# Minibinder design against a Draconibacterium SocA domain protein

The target is the type II toxin-antitoxin system antitoxin SocA domain-containing protein from Draconibacterium.

Target sequence: MAYSDKLAAFEFLLKQLENWYIEAFGSFENNNLSRLKVFKIHFFVCTVSAKDESTNLLEVFNNFYALPFGPVESDVYNSISELKYYRLGKDSLSIKNPFINELDSPETENKIKESIRILKELNFDLIGASAFELVNLSHTFDSWQRAYSFAKHLHKNSFKIPDNLIEVESLDLLLSHSSREYAS

Starting binder sequence: MTREEKKKRFKAFQKELDEEVEAGNYKGFTPEQAEKFYKVMGIEDESDLADMGDFLAEYLLNDDDDDQ

Predicted starting complex, target first:
């Protein structure tokens, strides 16, 4: 199966998460960036990206589903074994090939970099949050809640999250807990 | 936990949640509701959560029950 542009963009995102983790913790080798954590952070990056057309990554990551443990991009999940530069394991993220190429799209690279920059400004500690904290945070998003509630009314356990619900999400949910309490 | 045990615990969770929806008692996933559901699914730590999360993604994004 061919290595997709979506999966290449996802690995560029993983490179940004590696850099963020090193900035926060000083090293990467013994990280705890599990598949579950990374998928939640992936959704938060895309939520930030969707506030402005110039950064909007929902054109690339257009298949988020509301699951019981929060949003997951279905195409990325189903292609995770096809990663070239990383192995995203159940418990951690490891490097297979450190010489990741630039994306064919400088625009997509810039969207990812800018979205990461904004997310770090909102909540720098997110990269180190527990899986429980990330899942619980994702449950507070109206986009997830509405899609999941609809799934339950259809007697299902997942449903695609419409992009327009992600686009209108308030970024206040991503602010660090201490910052939100003092600001409000 | 085996795959079959995960499926069994998830189906118990599904049934309980579906009953709350039918009764008009579904209030979303508050932290209290989430913790209750973690206990029903046998989740005690982050390793359990990651393992169950991986199972749920596989099961629901390639869900055999949706084909039934």
């Amino acid at each position: 199966m061919a290595y997709s542009d979506k999966l290449a963009a996802f690995e560029f995102l993983l490179k940004q998460l590696e850099n963020w983790y090193i900035e926060a913790f000083g090293s990467f080798e013994n990280n705890n960036l599990s598949r579950l954590k990374v998928f939640k952070i992936h959704f938060f990056v895309c939520t930030v990206s969707a506030k402005d057309e110039s950064t909007n990554l929902l054109e690339v990551f257009n298949n988020f589903y509301a699951l019981p443990f929060g949003p997951v991009e279905s195409d990325v999940y189903n292609s995770i074994s096809e990663l070239k530069y990383y192995r995203l394991g159940k418990d951690s993220l490891s490097i297979k090939n450190p010489f990741i190429n630039e994306l064919d799209s400088p625009e997509t690279e810039n969207k990812i970099k800018e979205s990461i920059r904004i997310l770090k400004e909102l909540n720098f500690d997110l990269i180190g949050a527990s899986a429980f904290e990330l899942v619980n945070l994702s449950h507070t998003f109206d986009s997830w809640q509405r899609a999941y509630s609809f799934a339950k009314h259809l007697h299902k356990n997942s449903f695609k999250i419409p992009d327009n619900l992600i686009e209108v999400e308030s970024l206040d949910l991503l602010l660090s807990h201490s910052s939100r309490e003092y600001a409000s | 936990m085996t795959r079959e045990e995960k499926k069994k615990r998830f189906k118990a969770f599904q049934k309980e949640l579906d009953e709350e929806v039918e009764a008009g008692n579904y209030k979303g996933f508050t932290p209290e509701q989430a913790e209750k559901f973690y206990k029903v699914m046998g989740i005690e730590d982050e390793s359990d959560l990651a393992d169950m999360g991986d199972f749920l993604a596989e099961y629901l994004l390639n869900d055999d029950d949706d084909d039934q």

All structures and effects here come from comparing computed predictions, and none is measured.

## Helix 3 near target K37 and Y77

Round 1 makes the mutation E46->Q in helix 3 of the starting binder, which is the first reference. E46 forms a salt bridge with target K37, contacts S130, A131 and F132, and hydrogen bonds to the A131 backbone. With E46->Q, the binder is predicted to hold the target far less tightly. Glutamine keeps the backbone hydrogen bond but loses the salt bridge and the packing against A131, which suggests that the negative charge matters here.

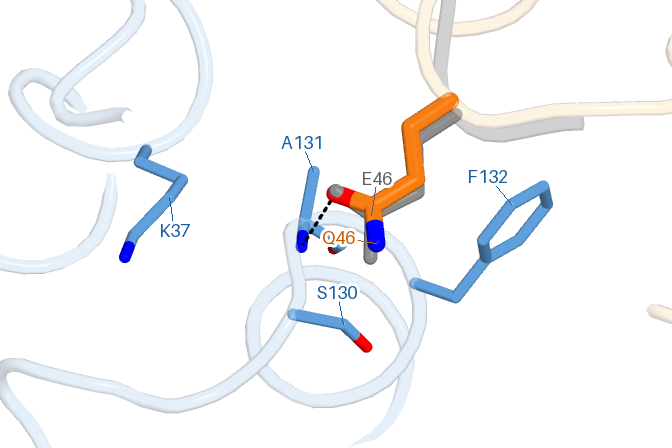
E46->Q beside target K37, S130, A131 and F132, with the old side chain gray, the new one orange and target residues blue. Dashes in these pictures mark polar contacts in a single prediction; the text follows the consensus of the predictions, so the two can differ.

Round 2 tries A57->P farther along helix 3, where alanine rests against target Y77. For this mutation, the prediction is much looser binding. The variant cannot be placed reliably on the target, so its contacts are unknown. Proline lacks the backbone NH that a helix uses for hydrogen bonding, and it probably distorts this segment.

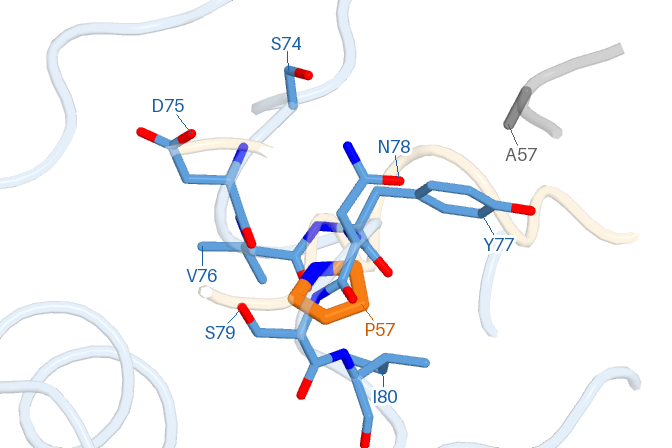
A57->P laid onto the reference pose, beside target residues S74 through I80.

## Helix 1 and the following loop

Round 3 makes F10->Y in helix 1, where the ring lies against target P68 and N157. If this mutation is made, predicted binding is comparable, and the reference stays. Tyrosine only grazes those residues, while binder F29 gains a backbone hydrogen bond to target Q145. Small losses and gains may cancel.

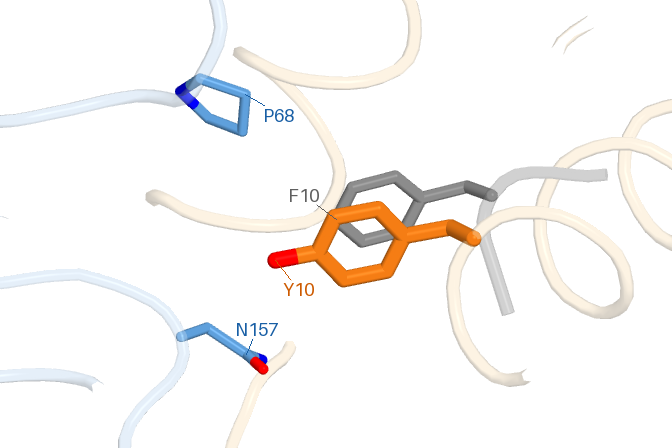
F10->Y beside target P68 and N157.

Round 4 tests F29->L in the loop, where phenylalanine nestles against target H139, W144 and Y148. What this variant does to modelled binding is reduce it sharply. Leucine merely brushes target N136, and binder helix 1 loses contacts with target K152, H153 and N157. The smaller side chain seems unable to replace a flat ring on this aromatic patch.

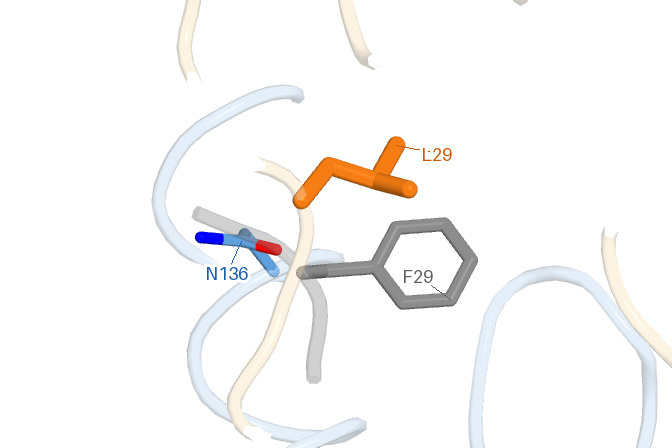
F29->L near target N136, with the old binder laid onto the new pose.

Round 5 introduces Q14->K in helix 1, where glutamine touches target N157. The variant is expected to lose a great deal of affinity. Lysine still reaches N157, so the contacts do not explain the drop. One possibility is that a neutral amide suits this site, and a positive charge sits poorly near target K152.

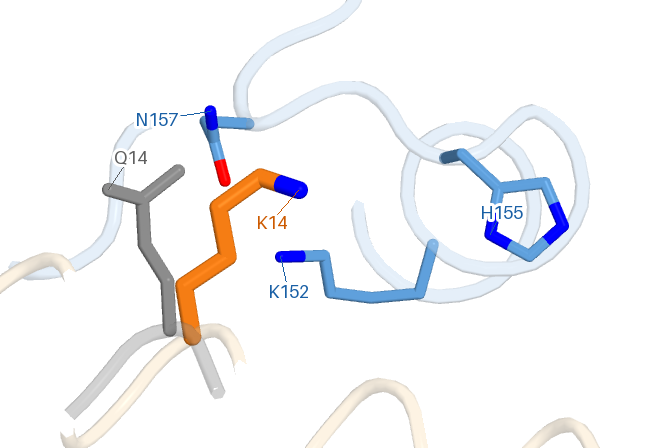
Q14->K beside target K152, H155 and N157.

Round 6 returns to the loop with F29->W, enlarging the ring that meets target H139, W144 and Y148. There is reason to expect binding that is neither stronger nor weaker, so F29 stays. Tryptophan keeps those partners and hydrogen bonds to H139 and, through its backbone, to target Q145. Set beside the leucine result, this suggests that aromatic packing counts for more here than extra hydrogen bonds.

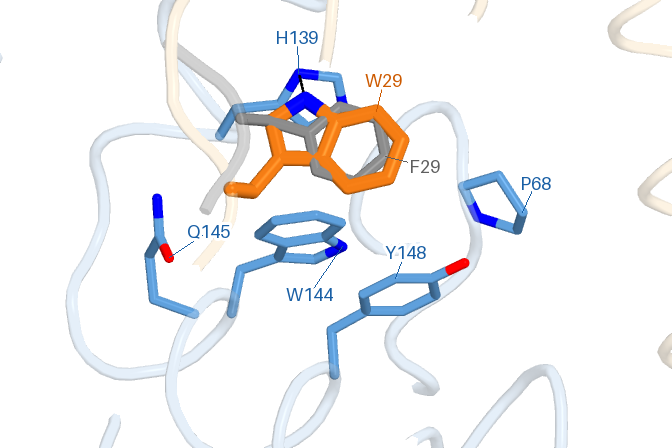
F29->W among target P68, H139, W144, Q145 and Y148.

## Around target P68, Y77 and S149

Round 7 makes L60->I in helix 3, where leucine contacts target L67, P68 and N157. With L60->I, the modelled binder appears to bind more tightly, and it becomes the reference. Isoleucine has the same partners, but helix 1 contacts change: binder Q14 hydrogen bonds to target Y148 and K152, and binder E22 to target H155, while binder D18 loses its salt bridge to K152. Branching nearer the backbone may subtly reseat the binder.

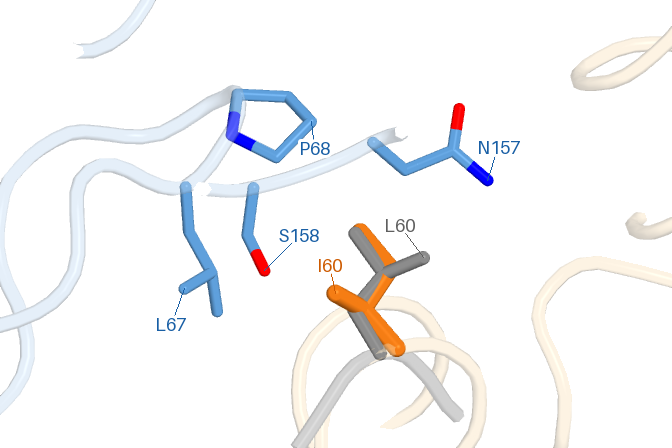
L60->I beside target L67, P68, N157 and S158.

Round 8 tries Y26->S in the loop, where tyrosine lies along target S149 and K152. Here the prediction is looser binding than the reference. Serine makes no lasting contact, and binder F29 loses its backbone hydrogen bond to target Q145. The large ring probably helps hold the loop to the target across a gap that serine cannot span.

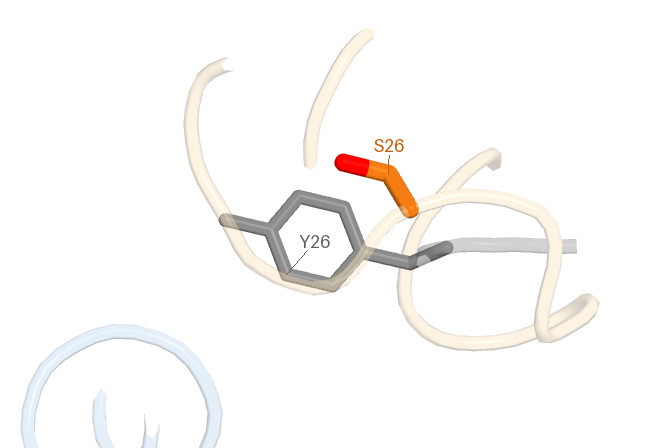
Y26->S with the old binder laid onto the new pose and no target residue close enough to draw.

Round 9 tests E58->F in helix 3, where the binder backbone hydrogen bonds to target Y77. If this mutation is made, binding is expected to be poorer. The backbone bond survives, so local contacts do not explain the result, although the helix 1 hydrogen bonds gained in round 7 disappear. An acidic side chain may suit this apparently exposed position better than a hydrophobic ring.

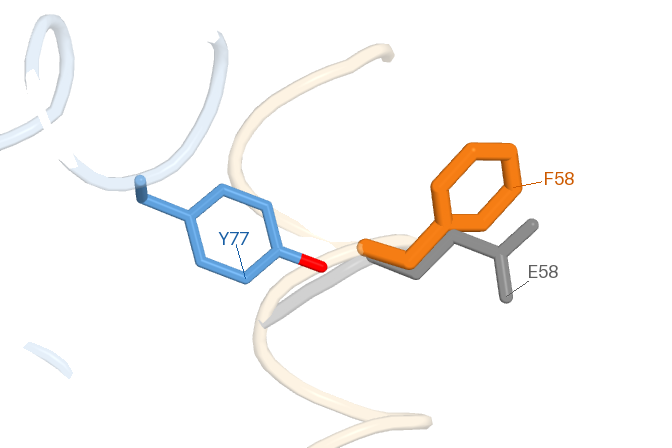
E58->F beside target Y77.

Round 10 makes A57->V, enlarging the helix 3 side chain that touches target Y77. What this does to predicted binding is essentially nothing, and alanine stays. Valine reaches target L67 as well as Y77, but binder E58 loses its backbone hydrogen bond to Y77, and binder L61 loses its contact with that ring. The added bulk seems to trade one interaction for another.

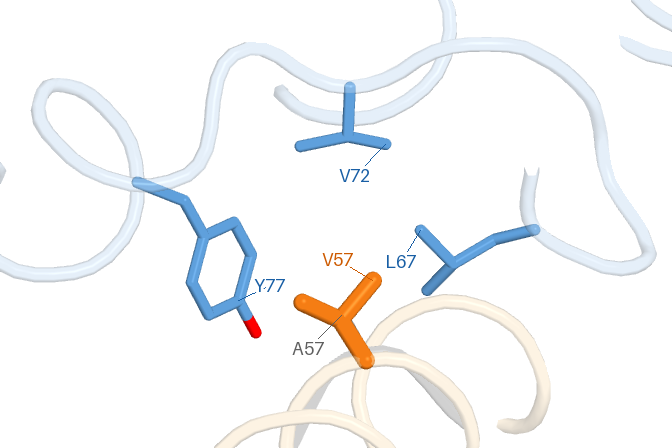
A57->V beside target L67, V72 and Y77.

Round 11 introduces F37->L in helix 2, where phenylalanine sits against target P68 and F69. The variant is predicted to gain affinity and becomes the reference, carrying L60->I with it. Leucine keeps only the F69 contact, and binder Q14 switches its hydrogen bonding from target Y148 and K152 to N157. The contacts give no clear cause, though a smaller hydrophobic side chain may let its neighbours settle better.

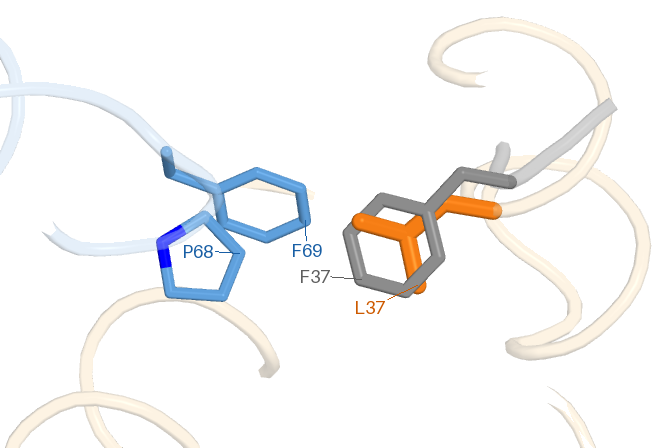
F37->L beside target P68 and F69.

## Helices 1 and 3, from target F69 to the rim

Round 12 tries L56->D in helix 3, where leucine leans on target F69. There is reason to expect that this makes binding far weaker. No dependable bound arrangement emerges for the variant. The likely cause is the cost of stripping water from a charged group and placing it against a nonpolar ring.

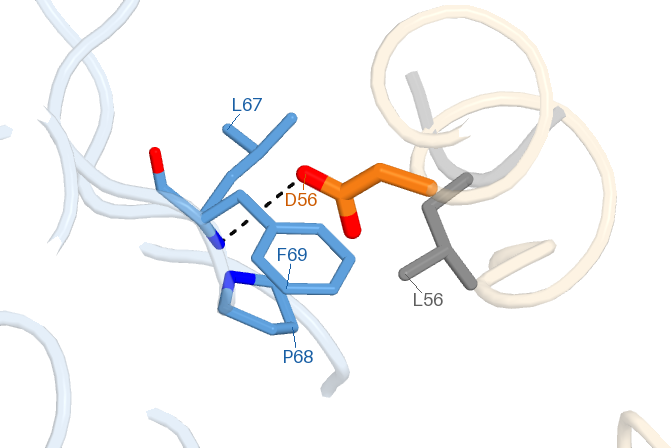
L56->D beside target L67, P68 and F69.

Round 13 makes Q14->M in helix 1, where glutamine now both touches and hydrogen bonds to target N157. With Q14->M, the binder is predicted to bind much less tightly. Its position on the target is too uncertain for contacts to be assigned. Methionine is close to glutamine in size, which points to the polar amide as the missing feature.

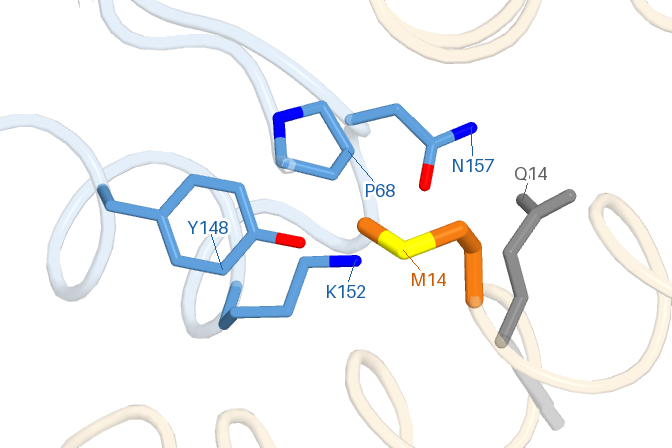
Q14->M laid onto the reference pose, near target P68, Y148, K152 and N157.

Round 14 tests A50->L in helix 3, where alanine only skims target L36, K90 and D91. In this case computed binding is much like that of the reference, which is unchanged. Leucine settles against target S34 and L36, but binder E46 loses its salt bridge to target K37 and its contact with F132, and binder N62 loses its hydrogen bond to target N78. The new packing may just offset those losses.

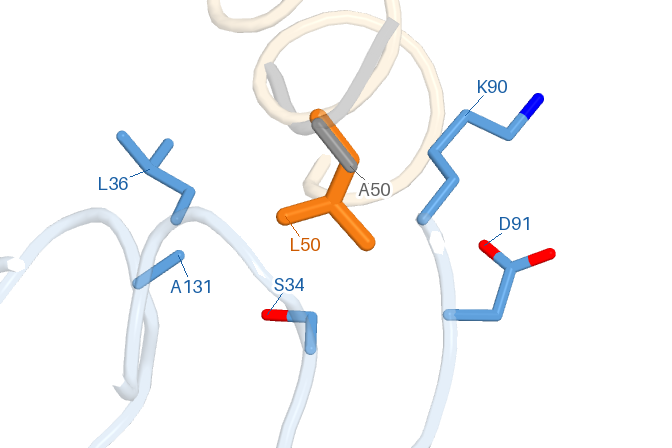
A50->L among target S34, L36, K90, D91 and A131.

Round 15 tries V21->A in helix 1, where valine contacts target K152 and H153. If this mutation is made, modelled binding is about the same, so valine stays. Alanine still touches both residues, binder D18 regains its salt bridge to K152, and binder Q14 turns from target N157 back to Y148 and K152. Valine's extra methyl groups appear dispensable.

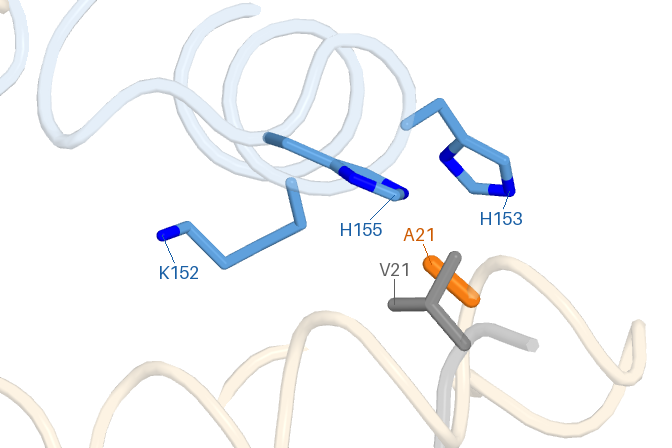
V21->A beside target K152, H153 and H155.

Round 16 makes E58->D, shortening the helix 3 residue whose backbone hydrogen bonds to target Y77. The predicted effect on binding is next to nothing, and the mutation is not kept. Aspartate preserves that bond, and the backbone of binder D54 also bonds to Y77. Together with the phenylalanine result, this suggests that charge or polarity matters more than length at position 58.

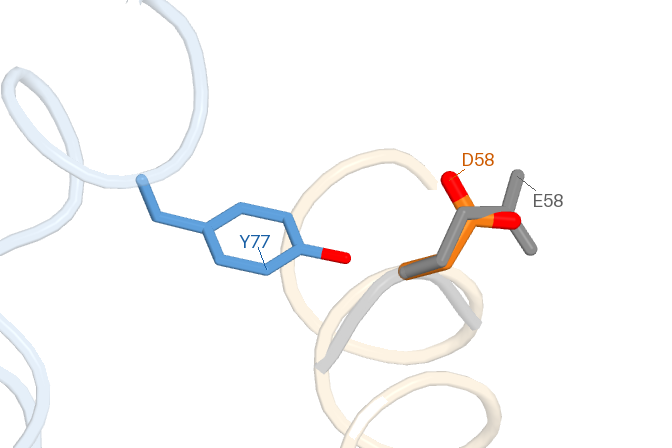
E58->D beside target Y77.

Round 17 introduces Q14->F, replacing the helix 1 glutamine that hydrogen bonds to target N157. The variant is predicted to suffer a large loss of affinity. It has no trustworthy placement on the target. Since lysine, methionine and phenylalanine all fare badly, the site probably calls for a neutral side chain that can both donate and accept hydrogen bonds.

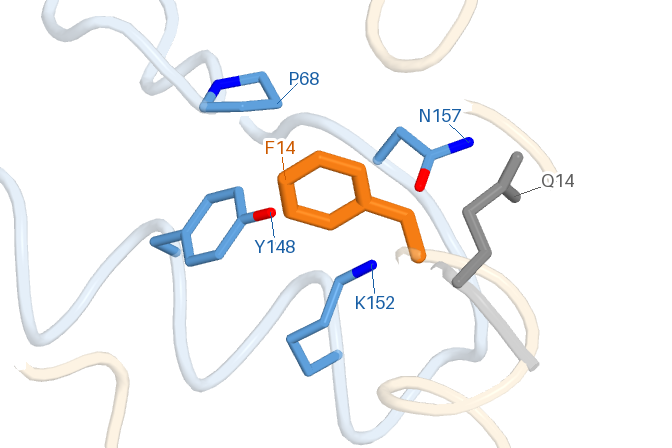
Q14->F laid onto the reference pose, near target P68, Y148, K152 and N157.

Round 18 tests L56->F at the helix 3 leucine that meets target F69. There is reason to expect little change in binding either way, and leucine stays. Phenylalanine covers target P68 as well as F69, while binder Q14 loses its packing against target N157. Given the aspartate result, hydrophobic character seems to matter more here than exact shape.

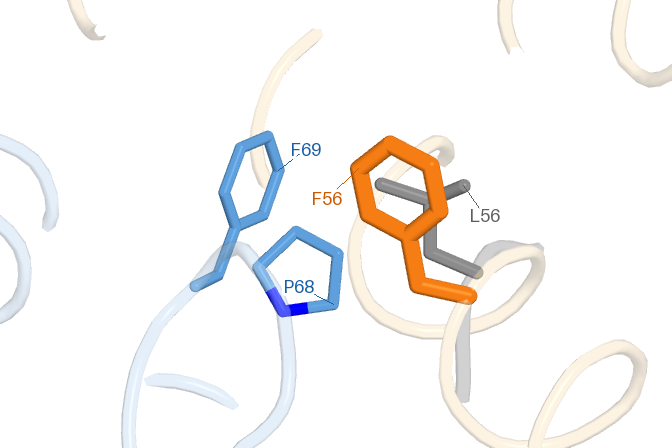
L56->F beside target P68 and F69.

## The whole interface

The best design overall is the reference from round 11. It carries L60->I and F37->L and is predicted to bind more tightly than the starting binder, with a confidently modelled interface.

Final binder sequence: MTREEKKKRFKAFQKELDEEVEAGNYKGFTPEQAEKLYKVMGIEDESDLADMGDFLAEYILNDDDDDQ

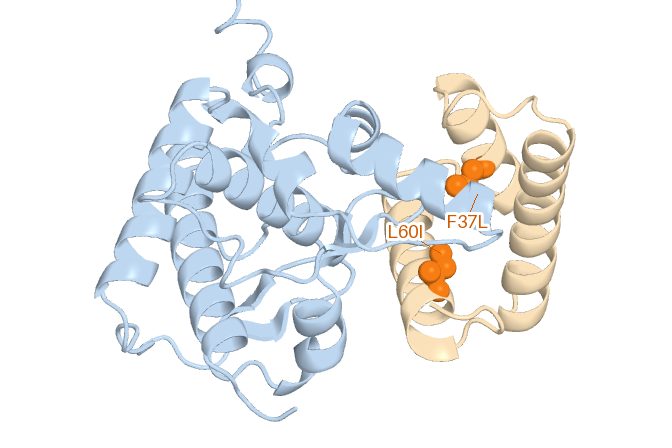
The final complex, with the target pale blue, the binder pale orange and the mutated side chains L37 and I60 as orange spheres.

The predictions favor a hydrophobic surface over target L67, P68, F69 and F132. Binder F10, L37, Y38, I43, L49, M52, L56, I60 and L61 supply it, although several of these are untested. Both gains come from modest reshaping in this region, with isoleucine at position 60 and leucine at 37. Position 56 accepts leucine or phenylalanine, and position 10 phenylalanine or tyrosine.

In the binder loop, they favor rings: phenylalanine or tryptophan at 29 against target H139, W144 and Y148, and tyrosine at 26 against target S149 and K152. Among the binder's polar positions, they favor glutamine at 14 near target N157, glutamate at 46 facing target K37, and either acidic residue at 58. Binder positions 21, 50 and 57 tolerate some change in size, but added contacts alone do not ensure a predicted gain.

The predictions argue against putting aspartate at binder position 56, proline at 57 or a hydrophobic ring at 58. They also argue against neutralizing E46, giving up the amide of Q14, or replacing either loop ring with a smaller, non-aromatic side chain.